Sequence variants of a minibinder against a TusE/DsrC/DsvC sulfur relay protein

The target is a sulfur relay protein of the TusE/DsrC/DsvC family from Betaproteobacteria, or possibly one domain of it.

Target sequence: MSYTINGVEKEVDDYGYLLEPDFSEEAVQVIADACGITLTEQHRKVVDYLRTKFKEDGHTPNMRNLIKGLQEEGDLPEADSALLFDLFPDGGAAKQGCKVAGLPQPKGKGGY

The starting binder, 72 residues long: SYSKEELLRLFKMLFGEDLSYVKDYDEEFFREDPGMQAFVKYFMKVTGKSEEETHEMLKKDAKKVYDIMEAN

Co-folded model of the target and the binder:
């Protein structure tokens, strides 16, 4: 399975995550469309934060630390579990948000 | 106005798919978070447990809380 992003086929895993990170804006739009998500400014703030954390740390936070990080650093002070569930309802922002952000599947027990 | 099914999905989002969050229970976060407040309110309604009892149960065994919620 693959997405076409900037005219290039990008390989995805069995769960729809890119095998290699793609930080382009087109990646976000293509994958959001595939997930049935209409991107808003709030979605983009979550995506931008996840990309920043991946670039800094090589991995992304769990859901609780994502909420705290968005509130404190990510320019989304209204972040809470209800908002992030509404924005990314299929697996939550810590997982579906990474998918839409063009990041590989999060590492961890059970695939996060 | 979340359904039971939506609250169960929100719960897994917060506690992880394996529901193994117990040792990292952040009481202040879970008491203040609107999504958790909605879950706890629903759990109290269907089980008759108090808010304090619900958080004590969550600290000990998040999977048990999930399973009770799902069954009710």
């Amino acid at each position: 399975m693959s997405y076409t992003i900037n005219g290039v086929e990008k390989e995805v895993d069995d769960y729809g995550y890119l095998l290699e990170p793609d930080f382009s804006e087109e990646a976000v739009q293509v994958i959001a469309d595939a997930c049935g998500i209409t991107l808003t400014e709030q979605h983009r703030k979550v995506v931008d934060y996840l990309r920043t954390k991946f670039k800094e740390d090589g991995h992304t936070p769990n859901m609780r630390n994502l909420i705290k990080g968005l509130q404190e650093e990510g320019d989304l002070p209204e972040a809470d579990s209800a908002l992030l569930f509404d924005l990314f309802p299929d697996g939550g922002a810590a997982k579906q948000g990474c998918k839409v952000a063009g990041l590989p599947q999060p590492k961890g027990k059970g695939g996060y | 106005s979340y359904s039971k099914e939506e609250l169960l999905r929100l719960f897994k989002m917060l506690f992880g798919e394996d529901l193994s969050y117990v040792k990292d229970y952040d009481e202040e976060f879970f008491r203040e978070d609107p999504g958790m407040q909605a879950f706890v309110k629903y759990f109290m309604k269907v089980t008759g447990k108090s808010e304090e009892e619900t958080h004590e149960m969550l600290k000990k065994d998040a999977k048990k809380v999930y399973d009770i919620m799902e069954a009710n």

The site combines helical target residues, including Met63, Arg64, Ile67, Lys68, Ser81 and Phe85, with loop residues such as Asp80 and Gly92. All structures and outcomes here are computed rather than measured, with each effect judged by comparing predicted interfaces. Each variant carries mutations in the binder and is compared with the parent sequence, meaning the best design so far.

Binder Asp18 lies in a loop and only grazes target Lys109. D18A: keep or toss, binding-wise?

Result: Toss; predicted binding worsens. Ala18 has no lasting contact, and binder Asp33 is no longer close to target Asp80. These small changes do not explain the decline.

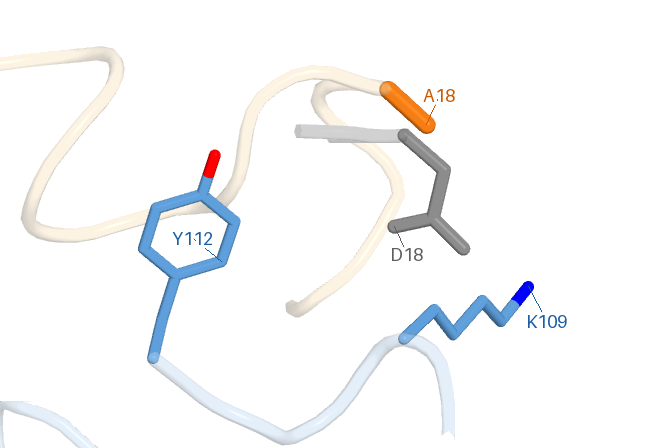
D18A with target Lys109 and Tyr112, showing the old side chain in gray, the new one in orange and target residues in blue. Dashes in these pictures mark polar contacts in a single prediction; the text counts only contacts that most of the models share.

Binder Asp33, in a loop near the like-charged target Asp80, rests against target Ser81 and hydrogen bonds to its backbone and side chain. What does D33N do to binding?

Result: It greatly weakens predicted binding, and the binder cannot be placed reliably. Asparagine is similar in size, so the hydrogen bonds may depend on a charged group with two accepting oxygens.

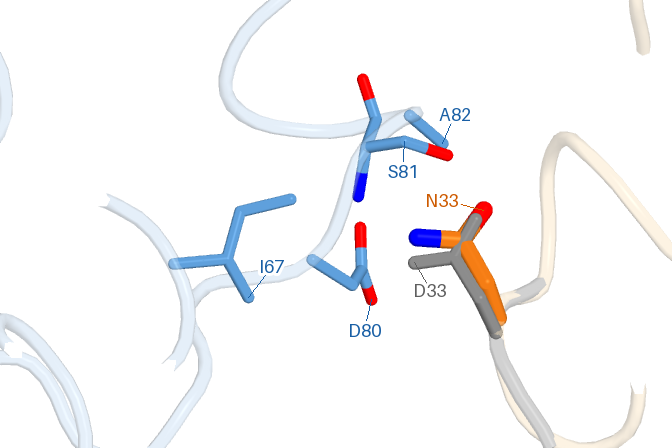
D33N laid onto the parent's pose, with target Ile67, Asp80, Ser81 and Ala82.

Binder Asp26, another loop residue, touches target Arg64 and forms a salt bridge with target Lys68. If the D26R variant were built, would it beat the parent sequence at binding?

Result: Probably not; it is predicted to fall short. Its placement is uncertain, but trading a salt bridge for a positive charge beside two basic residues plausibly causes repulsion.

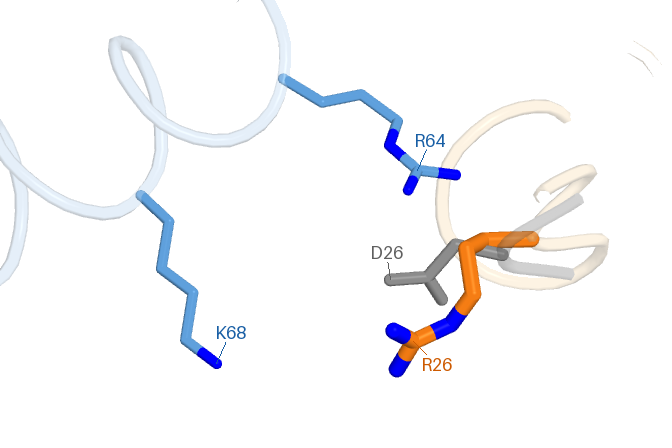
D26R with target Arg64 and Lys68.

Binder loop residue Tyr21 brushes target Arg64, while Gly35 in binder helix 3 hydrogen bonds through its backbone to target Ser81. Can Y21T/G35M be regarded as beneficial for engaging the target?

Result: No, the pair is modelled as detrimental. Thr21 has no steady contact, and Met35 lies against target Ser81 and Ala82 without the hydrogen bond. Binder Tyr2 loses its hold on target Ala82 and Phe85. Methionine may crowd it out, though neither mutation is tested alone.

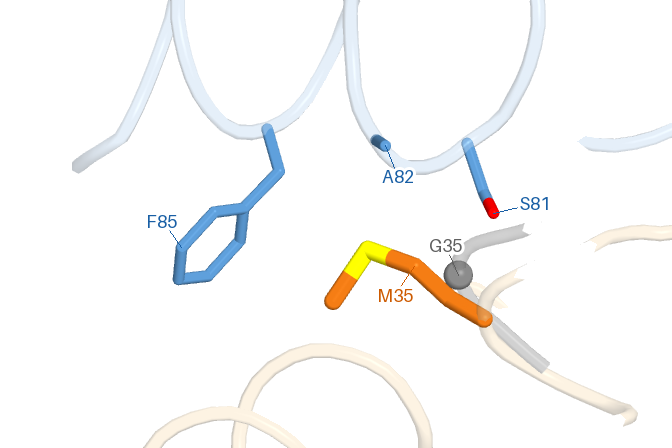
G35M with target Ser81, Ala82 and Phe85.

Arg9 in binder helix 1 leans on target Phe85. R9K: keep or toss?

Result: Either. Predicted binding is essentially unaffected, and the parent sequence stays. Lys9 also meets Phe85, suggesting that either long, basic side chain can cover the ring.

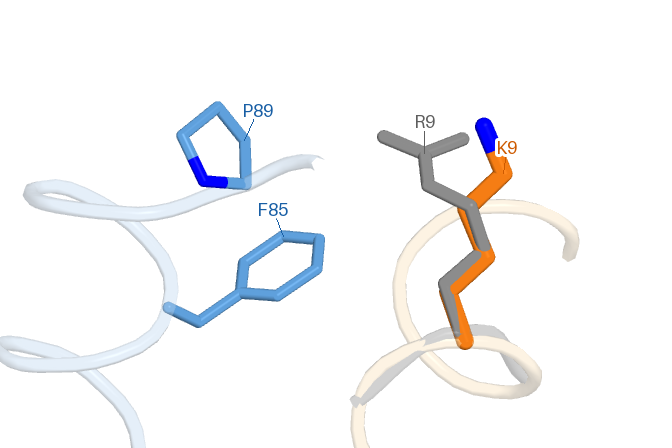
R9K with target Phe85 and Pro89.

D33H puts a ring in place of the binder aspartate that hydrogen bonds to target Ser81. What does it do to binding?

Result: It sharply weakens computed binding, leaving no dependable pose. Histidine is larger and lacks the negative charge, so it probably cannot reproduce those bonds.

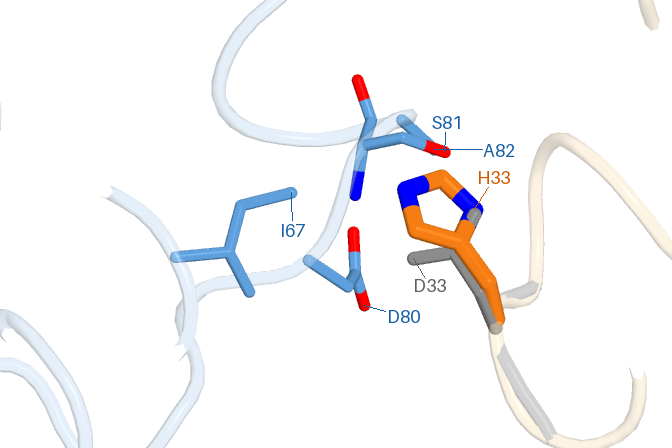
D33H laid onto the parent's pose, with target Ile67, Asp80, Ser81 and Ala82.

Leu10 in binder helix 1 sits against target Ser81 and Phe85. Assuming the L10I variant were built, would it bind better than the parent sequence?

Result: Most likely, yes, and by a wide predicted margin. L10I joins the parent sequence. Ile10 keeps the contact with Phe85 but not Ser81. Branching closer to the backbone may give a better fit beside the ring, although the contacts alone do not explain so large a gain.

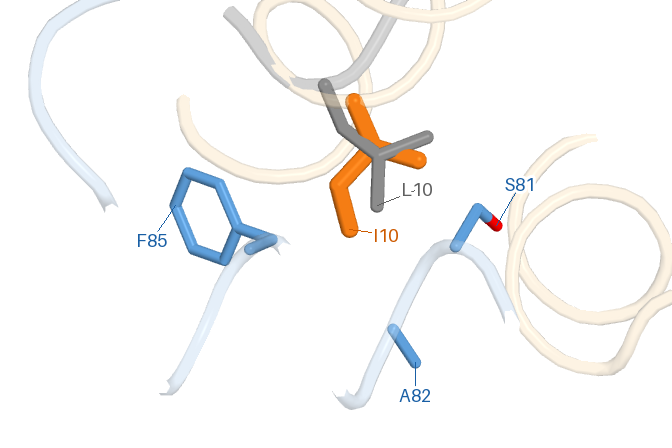
L10I with target Ser81, Ala82 and Phe85.

Phe29 in binder helix 2 lies across target Arg64 and Ile67. Can F29I be considered beneficial for engaging the target?

Result: No, it is predicted to be highly detrimental. Ile29 touches target Lys68 but loses both earlier partners. The broad ring likely spans Ile67 and the hydrocarbon stem of Arg64 in a way the smaller side chain cannot.

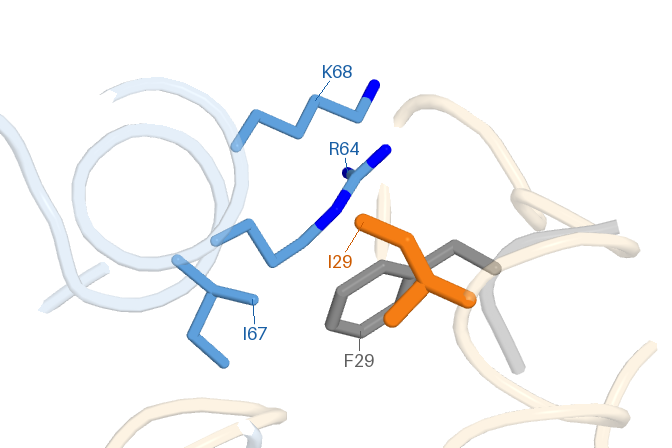
F29I with target Arg64, Ile67 and Lys68.

Leu14 in binder helix 1 touches target Ser81. L14I: keep or toss, binding-wise?

Result: Toss; modelled binding worsens. Ile14 still touches Ser81, and binder Phe15 gains a backbone hydrogen bond to target Tyr112, so the contacts offer no clear cause. The swap that helps at position 10 does not transfer to the next turn of the helix.

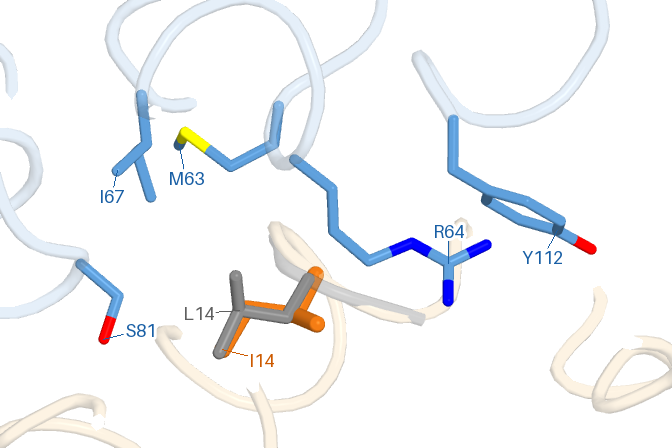
L14I with target Met63, Arg64, Ile67, Ser81 and Tyr112.

Phe15 in binder helix 1 just reaches target Tyr112, while binder Phe29 covers target Arg64 and Ile67. What does F15Y/F29I do to binding?

Result: It severely weakens predicted binding, and no reliable arrangement emerges. F29I alone is already very costly and may account for this, leaving the effect of F15Y unknown.

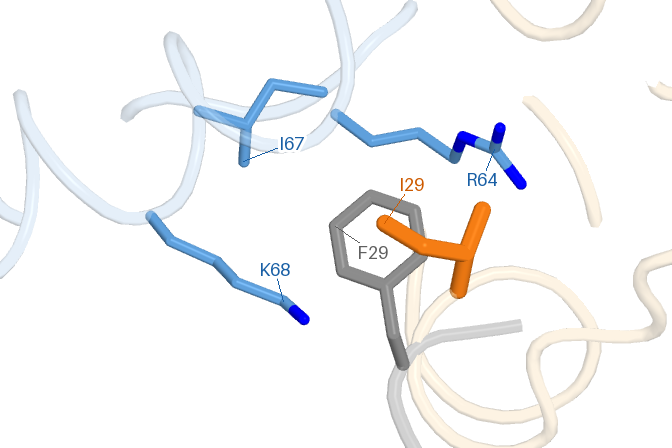
F29I in the F15Y/F29I variant, with target Arg64, Ile67 and Lys68.

Binder loop residue Glu17 makes glancing contact with target Lys95 and Tyr112. Would the E17Q variant, if built, beat the parent sequence at binding?

Result: Probably not; it is expected to fall short. Gln17 retains only the light touch on Lys95. Removing the negative charge may cost a longer-range attraction to that lysine.

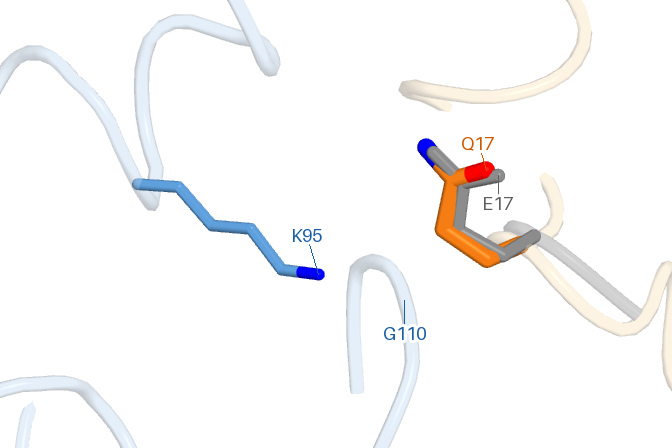
E17Q with target Lys95 and Gly110.

D33S replaces the binder carboxylate that grips target Ser81 with a hydroxyl on a shorter side chain. Can it be regarded as beneficial?

Result: No, the computed effect is strongly detrimental, and the binder's position is unresolved. Serine can form hydrogen bonds but presumably lacks the reach and charge needed here.

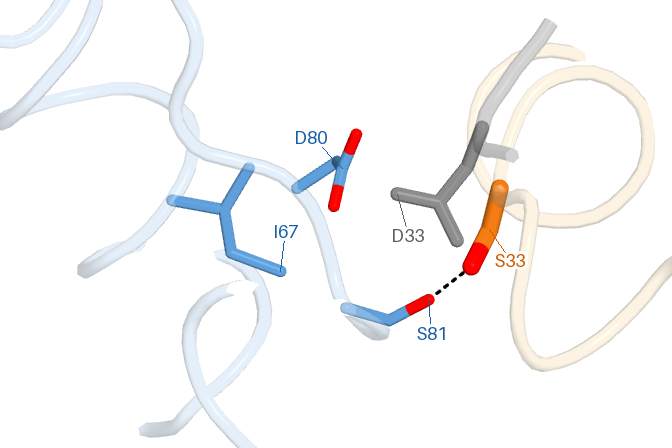
D33S with target Ile67, Asp80 and Ser81.

In the current parent sequence, binder Arg9 contacts target Phe85 and hydrogen bonds to the backbone of target Pro89, while binder Phe15 skims target Tyr112. R9Y/F15T: keep or toss?

Result: Toss; predicted binding becomes much worse. Tyr9 keeps Phe85 and bonds to the backbone of target Gly91, while Thr15 has no stable partner. The binder shifts, its Tyr2 losing packing with target Asp86 and its Met13 with target Gly92. That shift may underlie the loss, and either mutation could contribute.

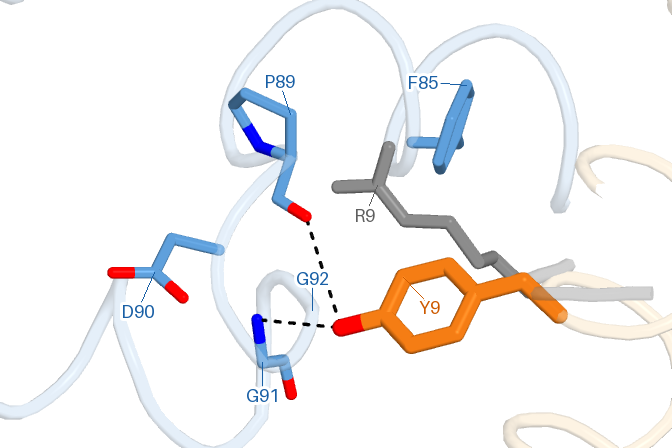
R9Y with target Phe85, Pro89, Asp90, Gly91 and Gly92.

Pro34 in binder helix 3 rests against target Asp80. What does P34K do to binding?

Result: It strengthens predicted binding, and the parent sequence becomes L10I/P34K. Lys34 also rests against Asp80. No salt bridge is seen, but its positive charge may complement that acid and ease the repulsion from binder Asp33.

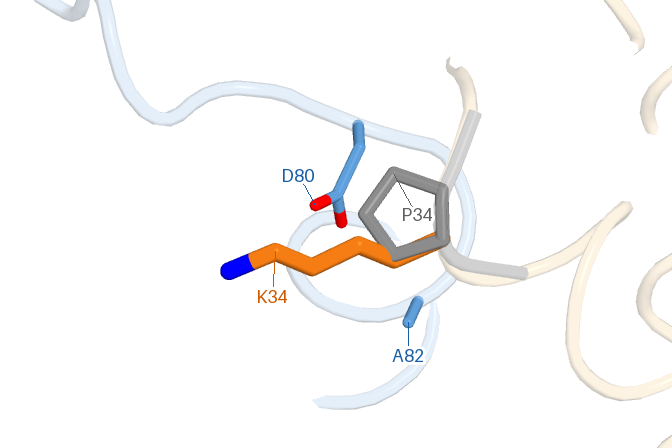
P34K with target Asp80 and Ala82.

Binder Arg9 now forms a salt bridge with target Asp90, alongside its contacts with target Phe85 and Pro89. If R9K were built in this background, would it beat the parent sequence?

Result: Probably not; they are predicted to be about even, and Arg9 stays. Lys9 keeps only the Phe85 contact, suggesting that the salt bridge and hydrogen bond add little on balance.

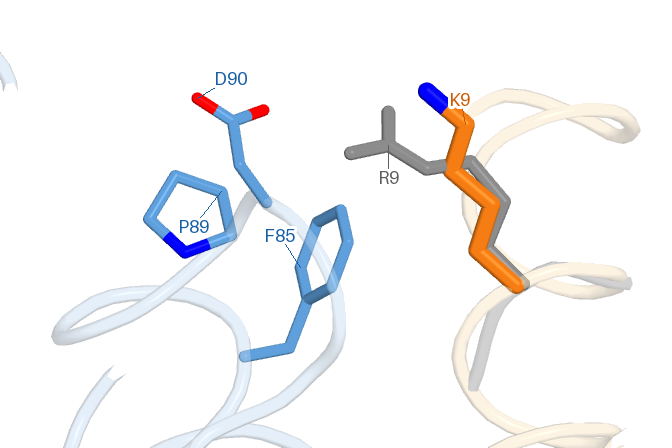
R9K with target Phe85, Pro89 and Asp90.

Met13 in binder helix 1 touches target Met63, Phe85 and Gly92, and Phe30 in binder helix 2 touches target Arg64. Can M13Y/F30V be regarded as beneficial for engaging the target?

Result: Yes, the pair is predicted to be beneficial, and both mutations enter the parent sequence. Tyr13 lies against target Phe85, Gly91 and Gly92 and hydrogen bonds to the backbones of target Pro89 and Gly91. Val30 meets target Tyr112.

Nearby contacts rearrange too. Binder Ile10 gains target Ser81, and binder Phe15 settles against target Tyr112 as binder Tyr21 leaves it. Binder Leu14 picks up target Met63 while giving up Ser81 and a backbone hydrogen bond to Arg64. Tyrosine may suit the target's glycine-rich loop by offering both a flat ring and a hydroxyl for its exposed backbone, but the gain cannot be assigned to either mutation alone.

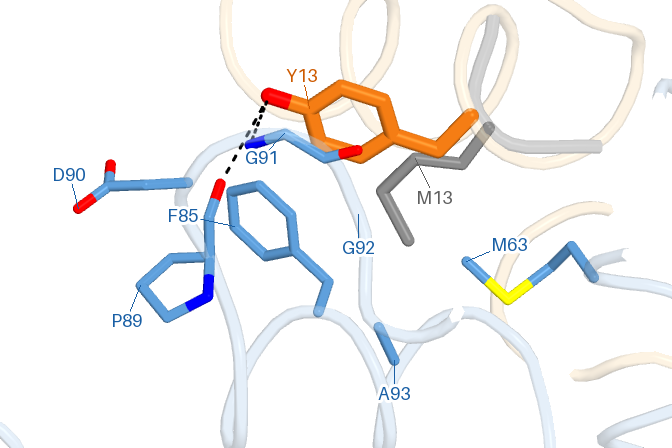
M13Y with target Met63, Phe85 and Pro89 through Ala93.

Binder Asp26 now pairs with target Lys68 and also touches target Tyr112, making a backbone hydrogen bond to it. Binder Asp33 still holds target Ser81. D26L/D33R: keep or toss?

Result: Toss; computed binding worsens greatly, with no trustworthy pose. Leucine cannot form the salt bridge, and arginine cannot accept hydrogen bonds as aspartate does. Any attraction to target Asp80 apparently fails to compensate, though the two effects are not separated.

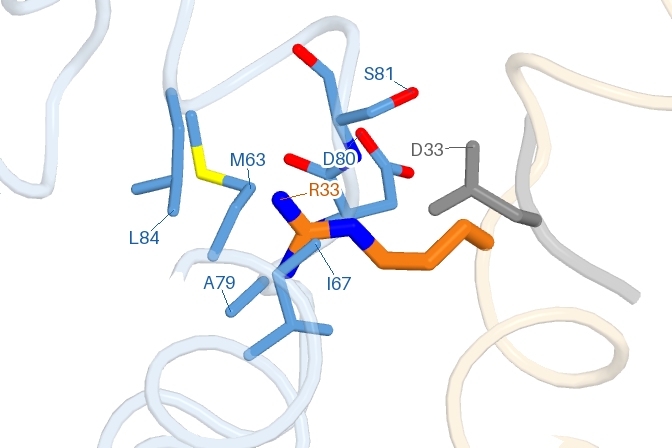
D33R laid onto the parent's pose, with target Met63, Ile67, Ala79, Asp80, Ser81 and Leu84.

Binder Asp33, bonded to target Ser81 and close to target Asp80, now has Lys34 as its neighbor in the chain. What does D33N do to binding in this setting?

Result: It again weakens predicted binding drastically, and the binder's placement is doubtful. The need for the carboxylate seems to persist despite the improvements elsewhere.

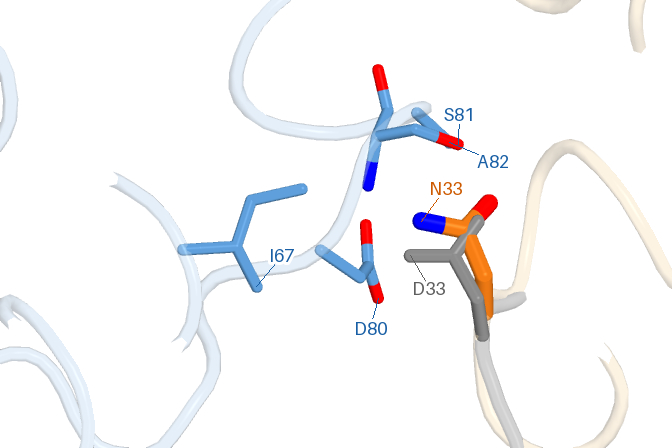
D33N laid onto the parent's pose, with target Ile67, Asp80, Ser81 and Ala82.

Binder loop residue Asp24 makes a backbone hydrogen bond to target Arg64, and binder Asp26 engages target Lys68 and Tyr112. Assuming D24S/D26Y were built, would it beat the parent sequence at binding?

Result: Probably not; it is predicted to fall far short, and its contacts cannot be read reliably. Removing two acids beside a basic patch plausibly costs attraction. This fits the other variants lacking Asp26, although neither mutation is isolated here.

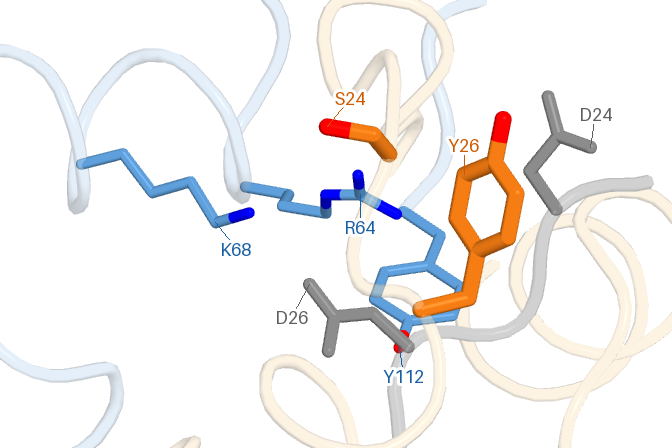
D24S/D26Y laid onto the parent's pose, with target Arg64, Lys68 and Tyr112.

The best design overall is L10I/M13Y/F30V/P34K. Its interface is confidently modelled, and it is predicted to bind far better than the starting binder.

Final sequence: SYSKEELLRIFKYLFGEDLSYVKDYDEEFVREDKGMQAFVKYFMKVTGKSEEETHEMLKKDAKKVYDIMEAN

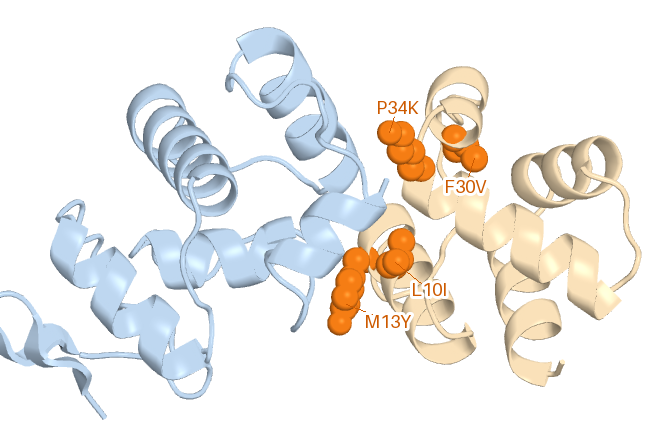
The whole final complex, with the target pale blue, the binder pale orange and side chains that differ from the start as orange spheres.

The predictions favor a binder that surrounds target Phe85 using Tyr2 and helix 1. In that helix they prefer isoleucine at position 10 and leucine at 14, while position 9 accepts arginine or lysine. They also favor binder Tyr13 and Val30 as a pair, the first reaching the target backbone at Pro89 and Gly91 and the second meeting target Tyr112.

Elsewhere on the binder, they favor aspartate at 33 to hydrogen bond with target Ser81, lysine at 34 beside target Asp80, aspartate at 26 facing target Lys68, and the phenylalanine ring at 29 over target Arg64 and Ile67. They argue against replacing Asp33, even with asparagine, reversing the charge at 26, or shrinking Phe29 to isoleucine. Even the binder's peripheral acids, Glu17 and Asp18, appear worth keeping, since neutralizing either lowers predicted binding despite their faint contact with the target.